The target is ribonuclease P/MRP protein subunit POP5 from Taphrinales.

Target sequence: MVRLKNRYILFEVLHPSTEVLSISQRQLVDMLRDEVALNFGKHGSGLLASSLHLKYYSSMTGRGILQADRAHYRLAWAALTYLKLPGQHRVSNEAIGPVIKVLGISGTIRKAEERLISVDQHQLFIQG

Starting antibody Fv, numbered sequentially along each chain: VH: QVQLVQSGAEVKKPGSSVKVSCKASGYQFTIINIHWVRQAPGQGLEWMGVIATFLGAADYNQRFKGRVTITADESTSTAYMELSSLRSEDTAVYYCARMQMPATGLDYWGQGTLVTVSS VL: DIVMTQTPLSLSVTPGQPASISCRSSRSLKRSYSYSVLHWYLQKPGQSPQLLIYKGSPRHIGVPDRFSGSGSGTDFTLKISRVEAEDVGVYYCSQHYQGTLTFGQGTKLEIK

Computed backbone of the complex, before any changes:
Amino acid sequence: MVRLKNRYILFEVLHPSTEVLSISQRQLVDMLRDEVALNFGKHGSGLLASSLHLKYYSSMTGRGILQADRAHYRLAWAALTYLKLPGQHRVSNEAIGPVIKVLGISGTIRKAEERLISVDQHQLFIQG
Amino acid sequence: QVQLVQSGAEVKKPGSSVKVSCKASGYQFTIINIHWVRQAPGQGLEWMGVIATFLGAADYNQRFKGRVTITADESTSTAYMELSSLRSEDTAVYYCARMQMPATGLDYWGQGTLVTVSS
Amino acid sequence: DIVMTQTPLSLSVTPGQPASISCRSSRSLKRSYSYSVLHWYLQKPGQSPQLLIYKGSPRHIGVPDRFSGSGSGTDFTLKISRVEAEDVGVYYCSQHYQGTLTFGQGTKLEIK
Repeated sequence: MVRLKNRYILFEVLHPSTEVLSISQRQLVDMLRDEVALNFGKHGSGLLASSLHLKYYSSMTGRGILQADRAHYRLAWAALTYLKLPGQHRVSNEAIGPVIKVLGISGTIRKAEERLISVDQHQLFIQG
Repeated sequence: QVQLVQSGAEVKKPGSSVKVSCKASGYQFTIINIHWVRQAPGQGLEWMGVIATFLGAADYNQRFKGRVTITADESTSTAYMELSSLRSEDTAVYYCARMQMPATGLDYWGQGTLVTVSS
Repeated sequence: DIVMTQTPLSLSVTPGQPASISCRSSRSLKRSYSYSVLHWYLQKPGQSPQLLIYKGSPRHIGVPDRFSGSGSGTDFTLKISRVEAEDVGVYYCSQHYQGTLTFGQGTKLEIK
């Protein structure tokens, strides 16, 4: 039996102001692959070439699930952490504009989806 | 604070090899990339390659393919650049330089290592 | 390979006067909806290179505000508003697109 060994990184794009940043799923993936290449070179890019997938992203909530293989998911995690989104800048060492927060990492897509639903419901409860 | 200390100057014959060391201190070795850049006498800067210490993997300038090997030893926080089949044109000062992750440029450079290739 | 072309290759400036160095890349250095991955270095006589400007315009820590970087895509400029004696050396632009680097030929700055 062949089993895919993946990790699923749940993340959120936070907008601390009224600014609206429209980032398509394709744009986000391109930016993540660029960040991997910048920090980890051609070797790092090759390790994620076939395994890095954005399985889910909602511009409404800013939440997404990034898939990478078990052996190299930390490169994808680092790329999410290092990525500077358009409109982000610093004032007195404080980041202004949209930022990415990693919410958790799961071994299956179902666990990542369940965590996403739980985070969405918690957010609605706090705001409501 | 980061310091990059390189091994001393070397005189080599054509056809031989040289291995230059670059010891990093001041930060965690696994969160930096070590680049190698050389400068022939009176010439500009030429990038040779990089090792991503987190991966233990190197990428090279195509012009040096097959002649340069870049490695790292995490236990000693030391990167190495080995250049084989030396020619007189390889006479240069060899620098190591770090690029912190996230990448922002080569912010700290070693003192340089003069390698002279003469018959 | 991305070719970096600097102009001028040599510059002689009276102290207190401005200086400007151009750098052009053979292809765009702009990342997907992000900054340009171009850096500026100064190599003072007898020293290792030092970082001045990264990602096109932010100054590296400790770099005086008389140094400024501008441009995007393929065309970049380093400006020194008032040249001082300590600014003597060779200036290099460098691209860091897709994890590899190339340098411009260098611009030697001298005091007149």

All structures and binding outcomes here are computed predictions; none was measured.

Q: What are VH A52F/M101P/P102S and VL G99S likely to do to binding? VH Ala52 has no steady contact, Met101 touches target Phe40 and Tyr82, and Pro102 touches Tyr82. VL Gly99 only grazes the target.

A: Likely enhance it, so all four carry forward. VH Phe52 covers target Asn39, Phe40, Gly41 and His43, Pro101 keeps Tyr82, and Ser102 hydrogen-bonds to Glu35 and Asn39. The added aromatic surface and polar pairing probably outweigh a few contacts lost elsewhere.

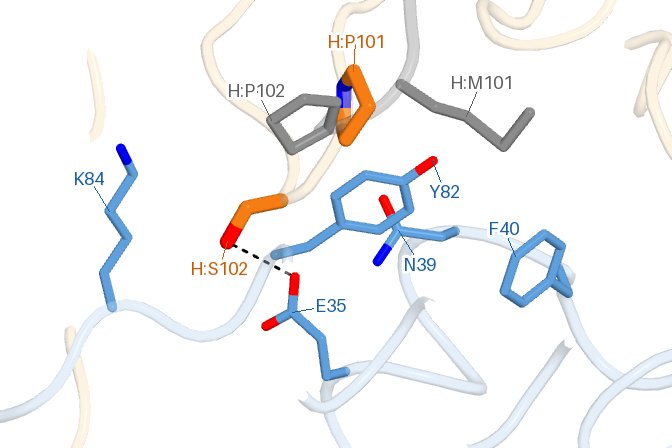
VH P102S/M101P near target Glu35, Asn39 and Tyr82, with old side chains gray, new ones orange and target residues blue. In every panel, a dashed line is a polar contact in that particular model; the description keeps to bonds found in a majority of the models.

Q: Could VH S102N and VL S32R/Y35H boost affinity? VH Ser102 bonds to target Glu35 and Asn39, VL Ser32 bonds to target Asp34, and VL Tyr35 sits at the fringe.

A: No, binding likely stays level, and the edits are dropped. VH Asn102 preserves both bonds, while VL Arg32 trades target Asp34 for a salt bridge to Asp30, apparently an even exchange.

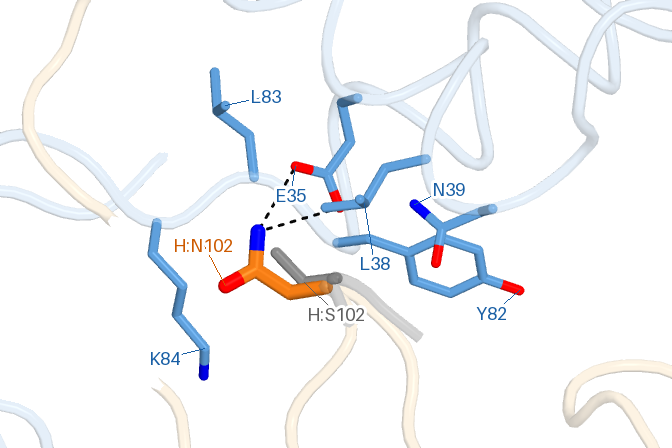
VH S102N near target Glu35, Asn39 and Lys84.

Q: Are VH F52M/D59E and VL Y33V bad news for binding? VH Phe52 covers target Asn39 through Gly41 and His43, and VH Asp59 pairs with target Lys42 and His43. VL Tyr33 touches target Gln27 and Met31.

A: No, the prediction is neutral, and nothing is kept. VH Met52 retains only target Phe40, and VL Val33 hardly reaches the target. VH Glu59 bonds to the backbone of target Lys42 and His43, which may compensate.

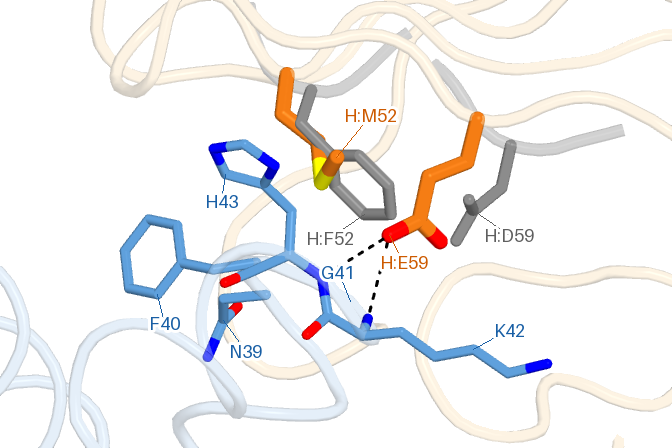
VH D59E/F52M beside target Phe40, Lys42 and His43.

Q: Would VH A57V/T104H and VL Q98E bind any differently from the best design so far? VH Ala57 touches target His43, VH Thr104 has no steady partner, and VL Gln98 brushes target Ala37 and Leu38.

A: Yes, more strongly by prediction, and all three stay. VH Val57 keeps target His43, and VL Glu98 makes no steady contact. VH His104 bonds to target Glu35 and rests on Leu38. A polar ring suits that mixed patch and plausibly contributes.

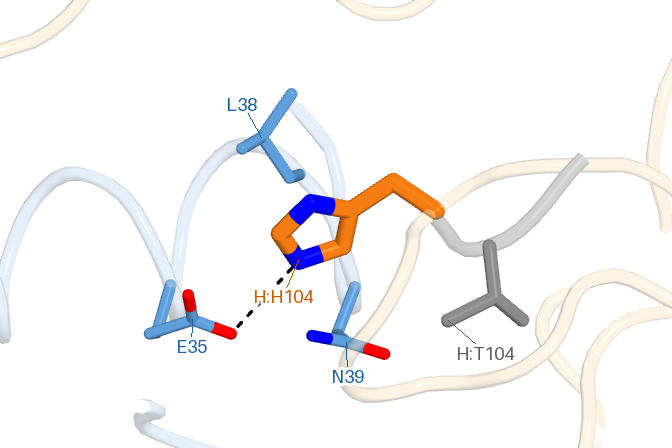
VH T104H beside target Glu35 and Leu38.

Q: What should we expect from VH N33T/F52N/P101F? VH Asn33 bonds to the backbone of target Asn39, VH Phe52 lies over that stretch, and VH Pro101 holds target Asn39 and Tyr82.

A: A large predicted loss, so the edits are discarded. The binder shifts: VH Thr33 loses contact, Asn52 keeps only target Phe40, and Phe101 meets target Lys84 instead. Disturbing three contacts with target Asn39 together may be the cause.

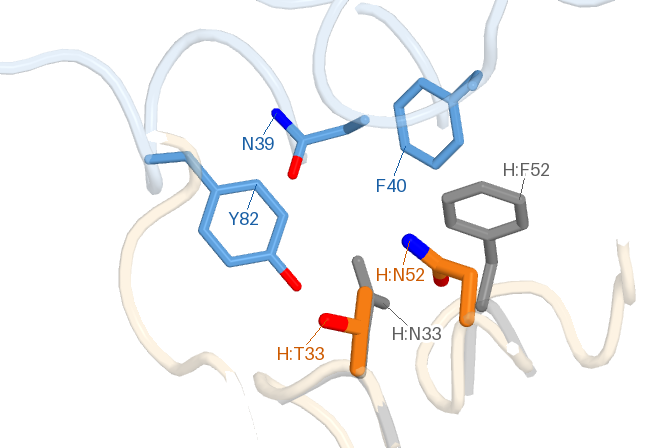
VH F52N/N33T near target Asn39 and Phe40, with the old binder laid onto the new pose.

Q: Could VH S102T and VL S34D/Y35D strengthen binding? VH Ser102 now bonds to the backbone of target Tyr82 and touches Lys84. VL Ser34 has no steady partner, and VL Tyr35 skims target Asp34, Glu35 and Leu38.

A: No, they likely reduce it and are dropped. VH Thr102 touches target Tyr82 but loses the bond. Neither VL aspartate finds a partner, and the acidic target helix nearby may repel them.

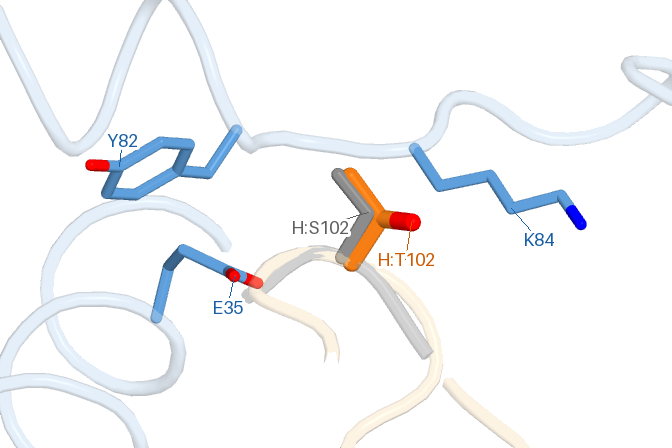
VH S102T near target Tyr82 and Lys84.

Q: Do VH I31F/L55I and VL S34R spell trouble? The VH Ile31 backbone bonds to target Tyr82, VH Leu55 rests on target Phe40 and Leu75, and VL Ser34 lacks a partner.

A: No, predicted binding holds steady, and none is adopted. VH Ile55 keeps the hydrophobic contacts and adds target His43, while VL Arg34 reaches target Pro86. These gains may offset VH Phe31 only grazing target Tyr82.

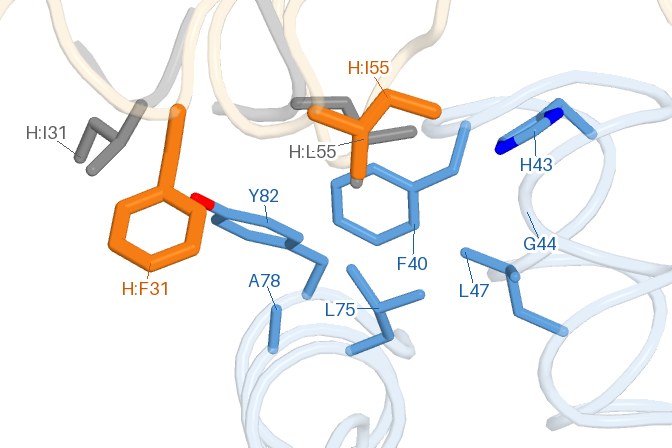
VH L55I/I31F near target Phe40, Leu75 and Tyr82.

Q: Would VH N33T/L55Q/P101Q and VL S32K change binding? VH Asn33 and Pro101 bond to target Asn39, VH Leu55 touches target Phe40 and Leu75, and VL Ser32 bonds twice to target Asp34.

A: Yes, modelled binding is far weaker, and the set is rejected. No reliable pose emerges, so new contacts cannot be read. Altering four contact points at once may remove too much support.

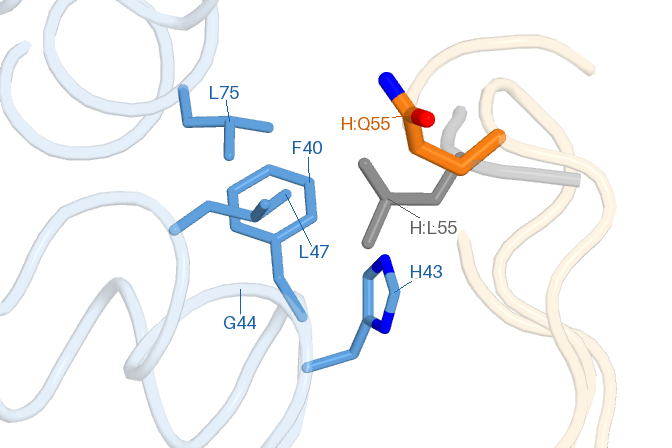
VH L55Q near target Phe40 and Leu75, with the variant laid onto the earlier design's pose.

Q: What are VH L55T and VL S34N/Y35W likely to do? VH Leu55 lies against target Phe40 and Leu75, while both VL residues are peripheral.

A: Likely nothing, and the best design so far stands. VH Thr55 only brushes those target residues, and neither new VL residue makes steady contact. Close packing at VH 55 seems dispensable.

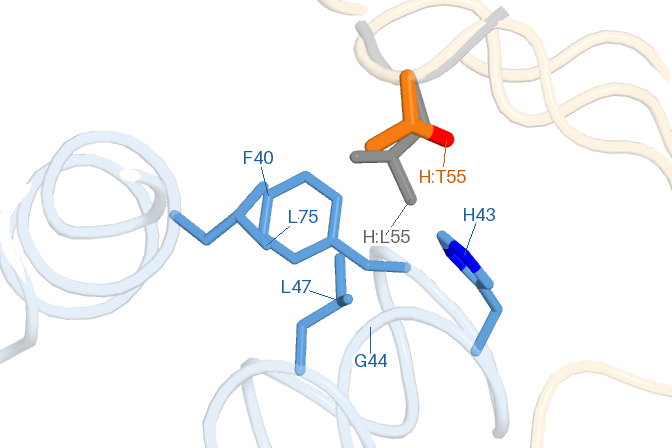
VH L55T near target Phe40 and Leu75.

Q: Could VH N33S and VL Y33N/S99H raise affinity? VH Asn33 bonds to the target Asn39 backbone, VL Tyr33 touches target Gln27, and VL Ser99 skims target Gly41 and Lys42.

A: No, affinity likely falls, so they are dropped. VL Asn33 gains target Met31 and a bond to the Lys84 backbone, and VL His99 meets target Lys42. VH Ser33, however, loses its bond, probably because it is too short.

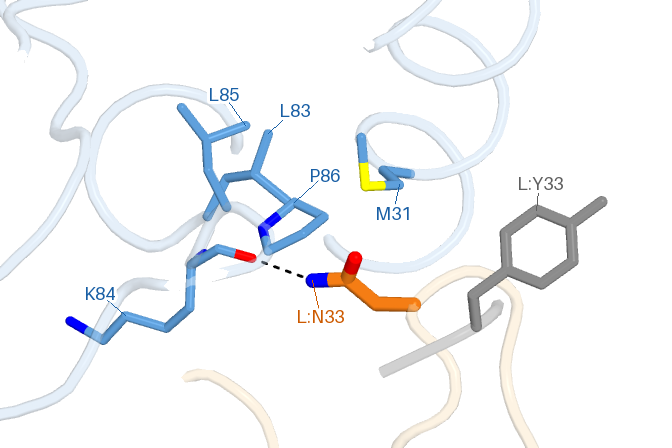
VL Y33N near target Met31 and Lys84, with the old binder laid onto the new pose.

Q: Are VH P101E and VL R31N/Y35W bad news? VH Pro101 holds target Asn39 and Tyr82, VL Arg31 forms a salt bridge with target Asp34, and VL Tyr35 is marginal.

A: Yes, predicted binding suffers badly, and none is kept. The complex has no dependable pose. VL Y35W was tolerated earlier, so suspicion falls on the lost salt bridge or the new charge beside target Tyr82.

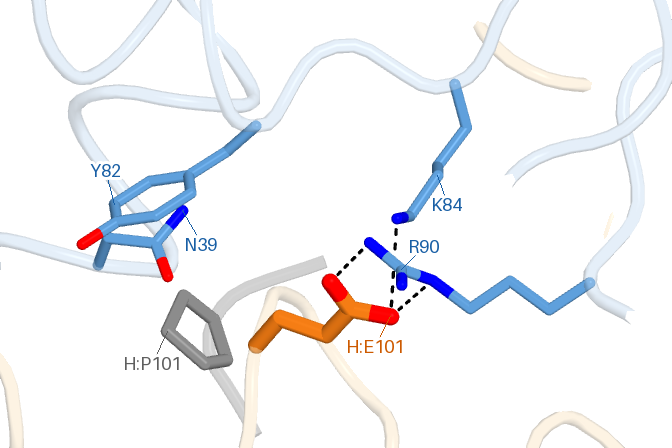
VH P101E near target Asn39 and Tyr82.

Q: Would VL S32I/Y35S/I61D bind any differently? VL Ser32 bonds to target Asp34 through both backbone and side chain. VL Tyr35 skims the same helix, and VL Ile61 grazes target Asn93.

A: Yes, more weakly by prediction, so they are discarded. None of the replacements makes steady contact. Isoleucine cannot replace serine's hydroxyl, so losing the grip on target Asp34 is a likely factor.

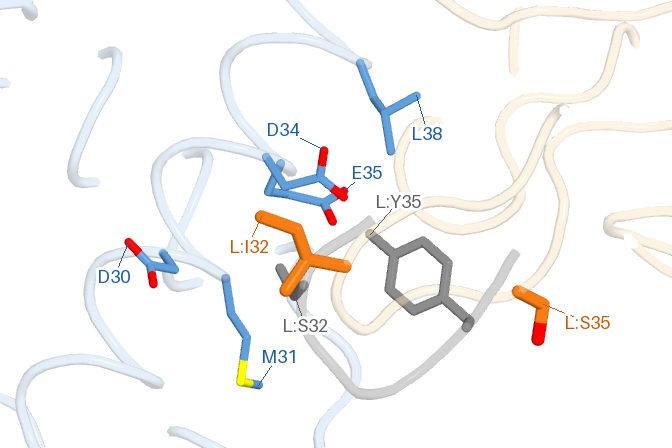
VL S32I/Y35S near target Asp34, Glu35 and Leu38.

Q: What are VH I31F/I34V/F54M likely to do? The VH Ile31 backbone bonds to target Tyr82, VH Ile34 has no steady contact, and VH Phe54 touches target Phe40, Arg74 and Leu75.

A: Likely enhance binding, and all three carry forward. VH Phe31 keeps the backbone bond, Val34 stays out of contact, and Met54 retains target Phe40 and Arg74 but loses Leu75. These contacts do not explain the gain.

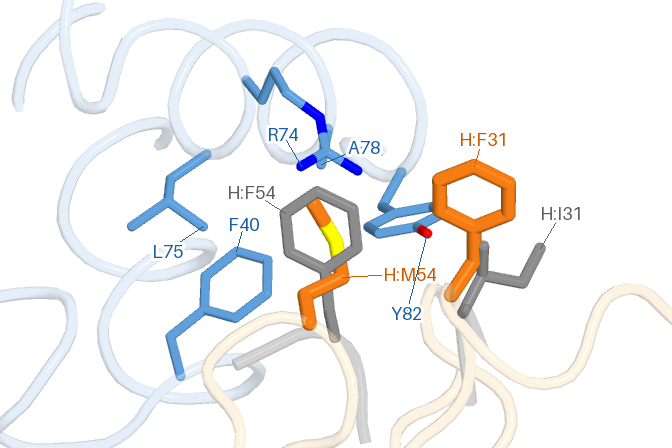
VH F54M/I31F near target Phe40, Arg74 and Tyr82.

Q: Could VH F52Q/P101I and VL I61V improve binding? VH Phe52 covers target Asn39 through Gly41 and His43, VH Pro101 holds target Asn39 and Tyr82, and VL Ile61 grazes target Asn93.

A: No, they likely reduce it sharply and are rejected. VH Ile101 adds target Phe40 and Ala78, and VL Val61 settles against target Asn93. But VH Gln52 keeps only target Phe40, and VH Phe31, Asp59 and Met99 lose contacts. Lost hydrophobic cover or lost proline rigidity may outweigh the additions.

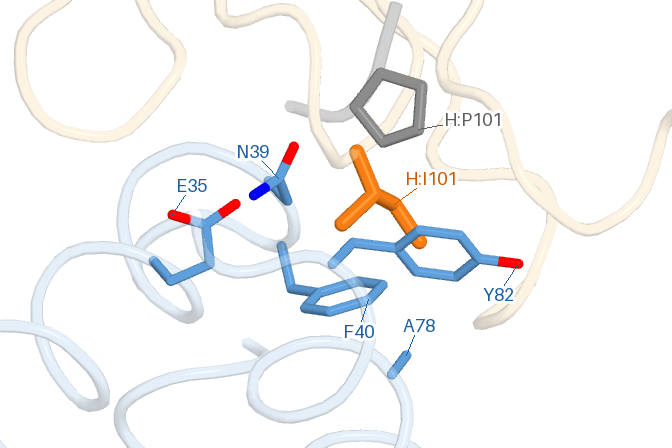
VH P101I near target Asn39, Phe40, Ala78 and Tyr82.

The best design overall combines the edits from rounds 1, 4 and 13 and is predicted to bind far better than the start.

Final sequence: VH: QVQLVQSGAEVKKPGSSVKVSCKASGYQFTFINVHWVRQAPGQGLEWMGVIFTMLGVADYNQRFKGRVTITADESTSTAYMELSSLRSEDTAVYYCARMQPSAHGLDYWGQGTLVTVSS VL: DIVMTQTPLSLSVTPGQPASISCRSSRSLKRSYSYSVLHWYLQKPGQSPQLLIYKGSPRHIGVPDRFSGSGSGTDFTLKISRVEAEDVGVYYCSQHYESTLTFGQGTKLEIK

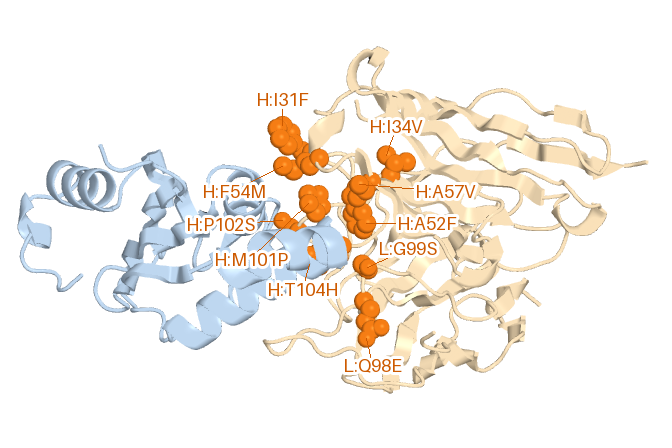
The final complex, with the target pale blue, the binder pale orange and side chains that differ from the start as orange spheres.

Because edits came in groups, single-position preferences remain inferences. Around target Asn39, Phe40 and Tyr82, the predictions favor asparagine's hydrogen bond at VH 33, phenylalanine at VH 52 (methionine is tolerated) and proline at VH 101. They favor a small hydrogen-bonding residue at VH 102, histidine at VH 104 against target Glu35 and Leu38, and an acid at VH 59 near target His43. Target Asp34 is well served by VL Arg31 and Ser32. Methionine suits VH 54, while VH 55 accepts leucine, isoleucine or threonine.

The predictions argue against replacing VH Asn33 or Pro101, putting polar amides at VH 52, adding acids at VL 34 and 35, or giving up the bonds to target Asp34 without a new polar partner.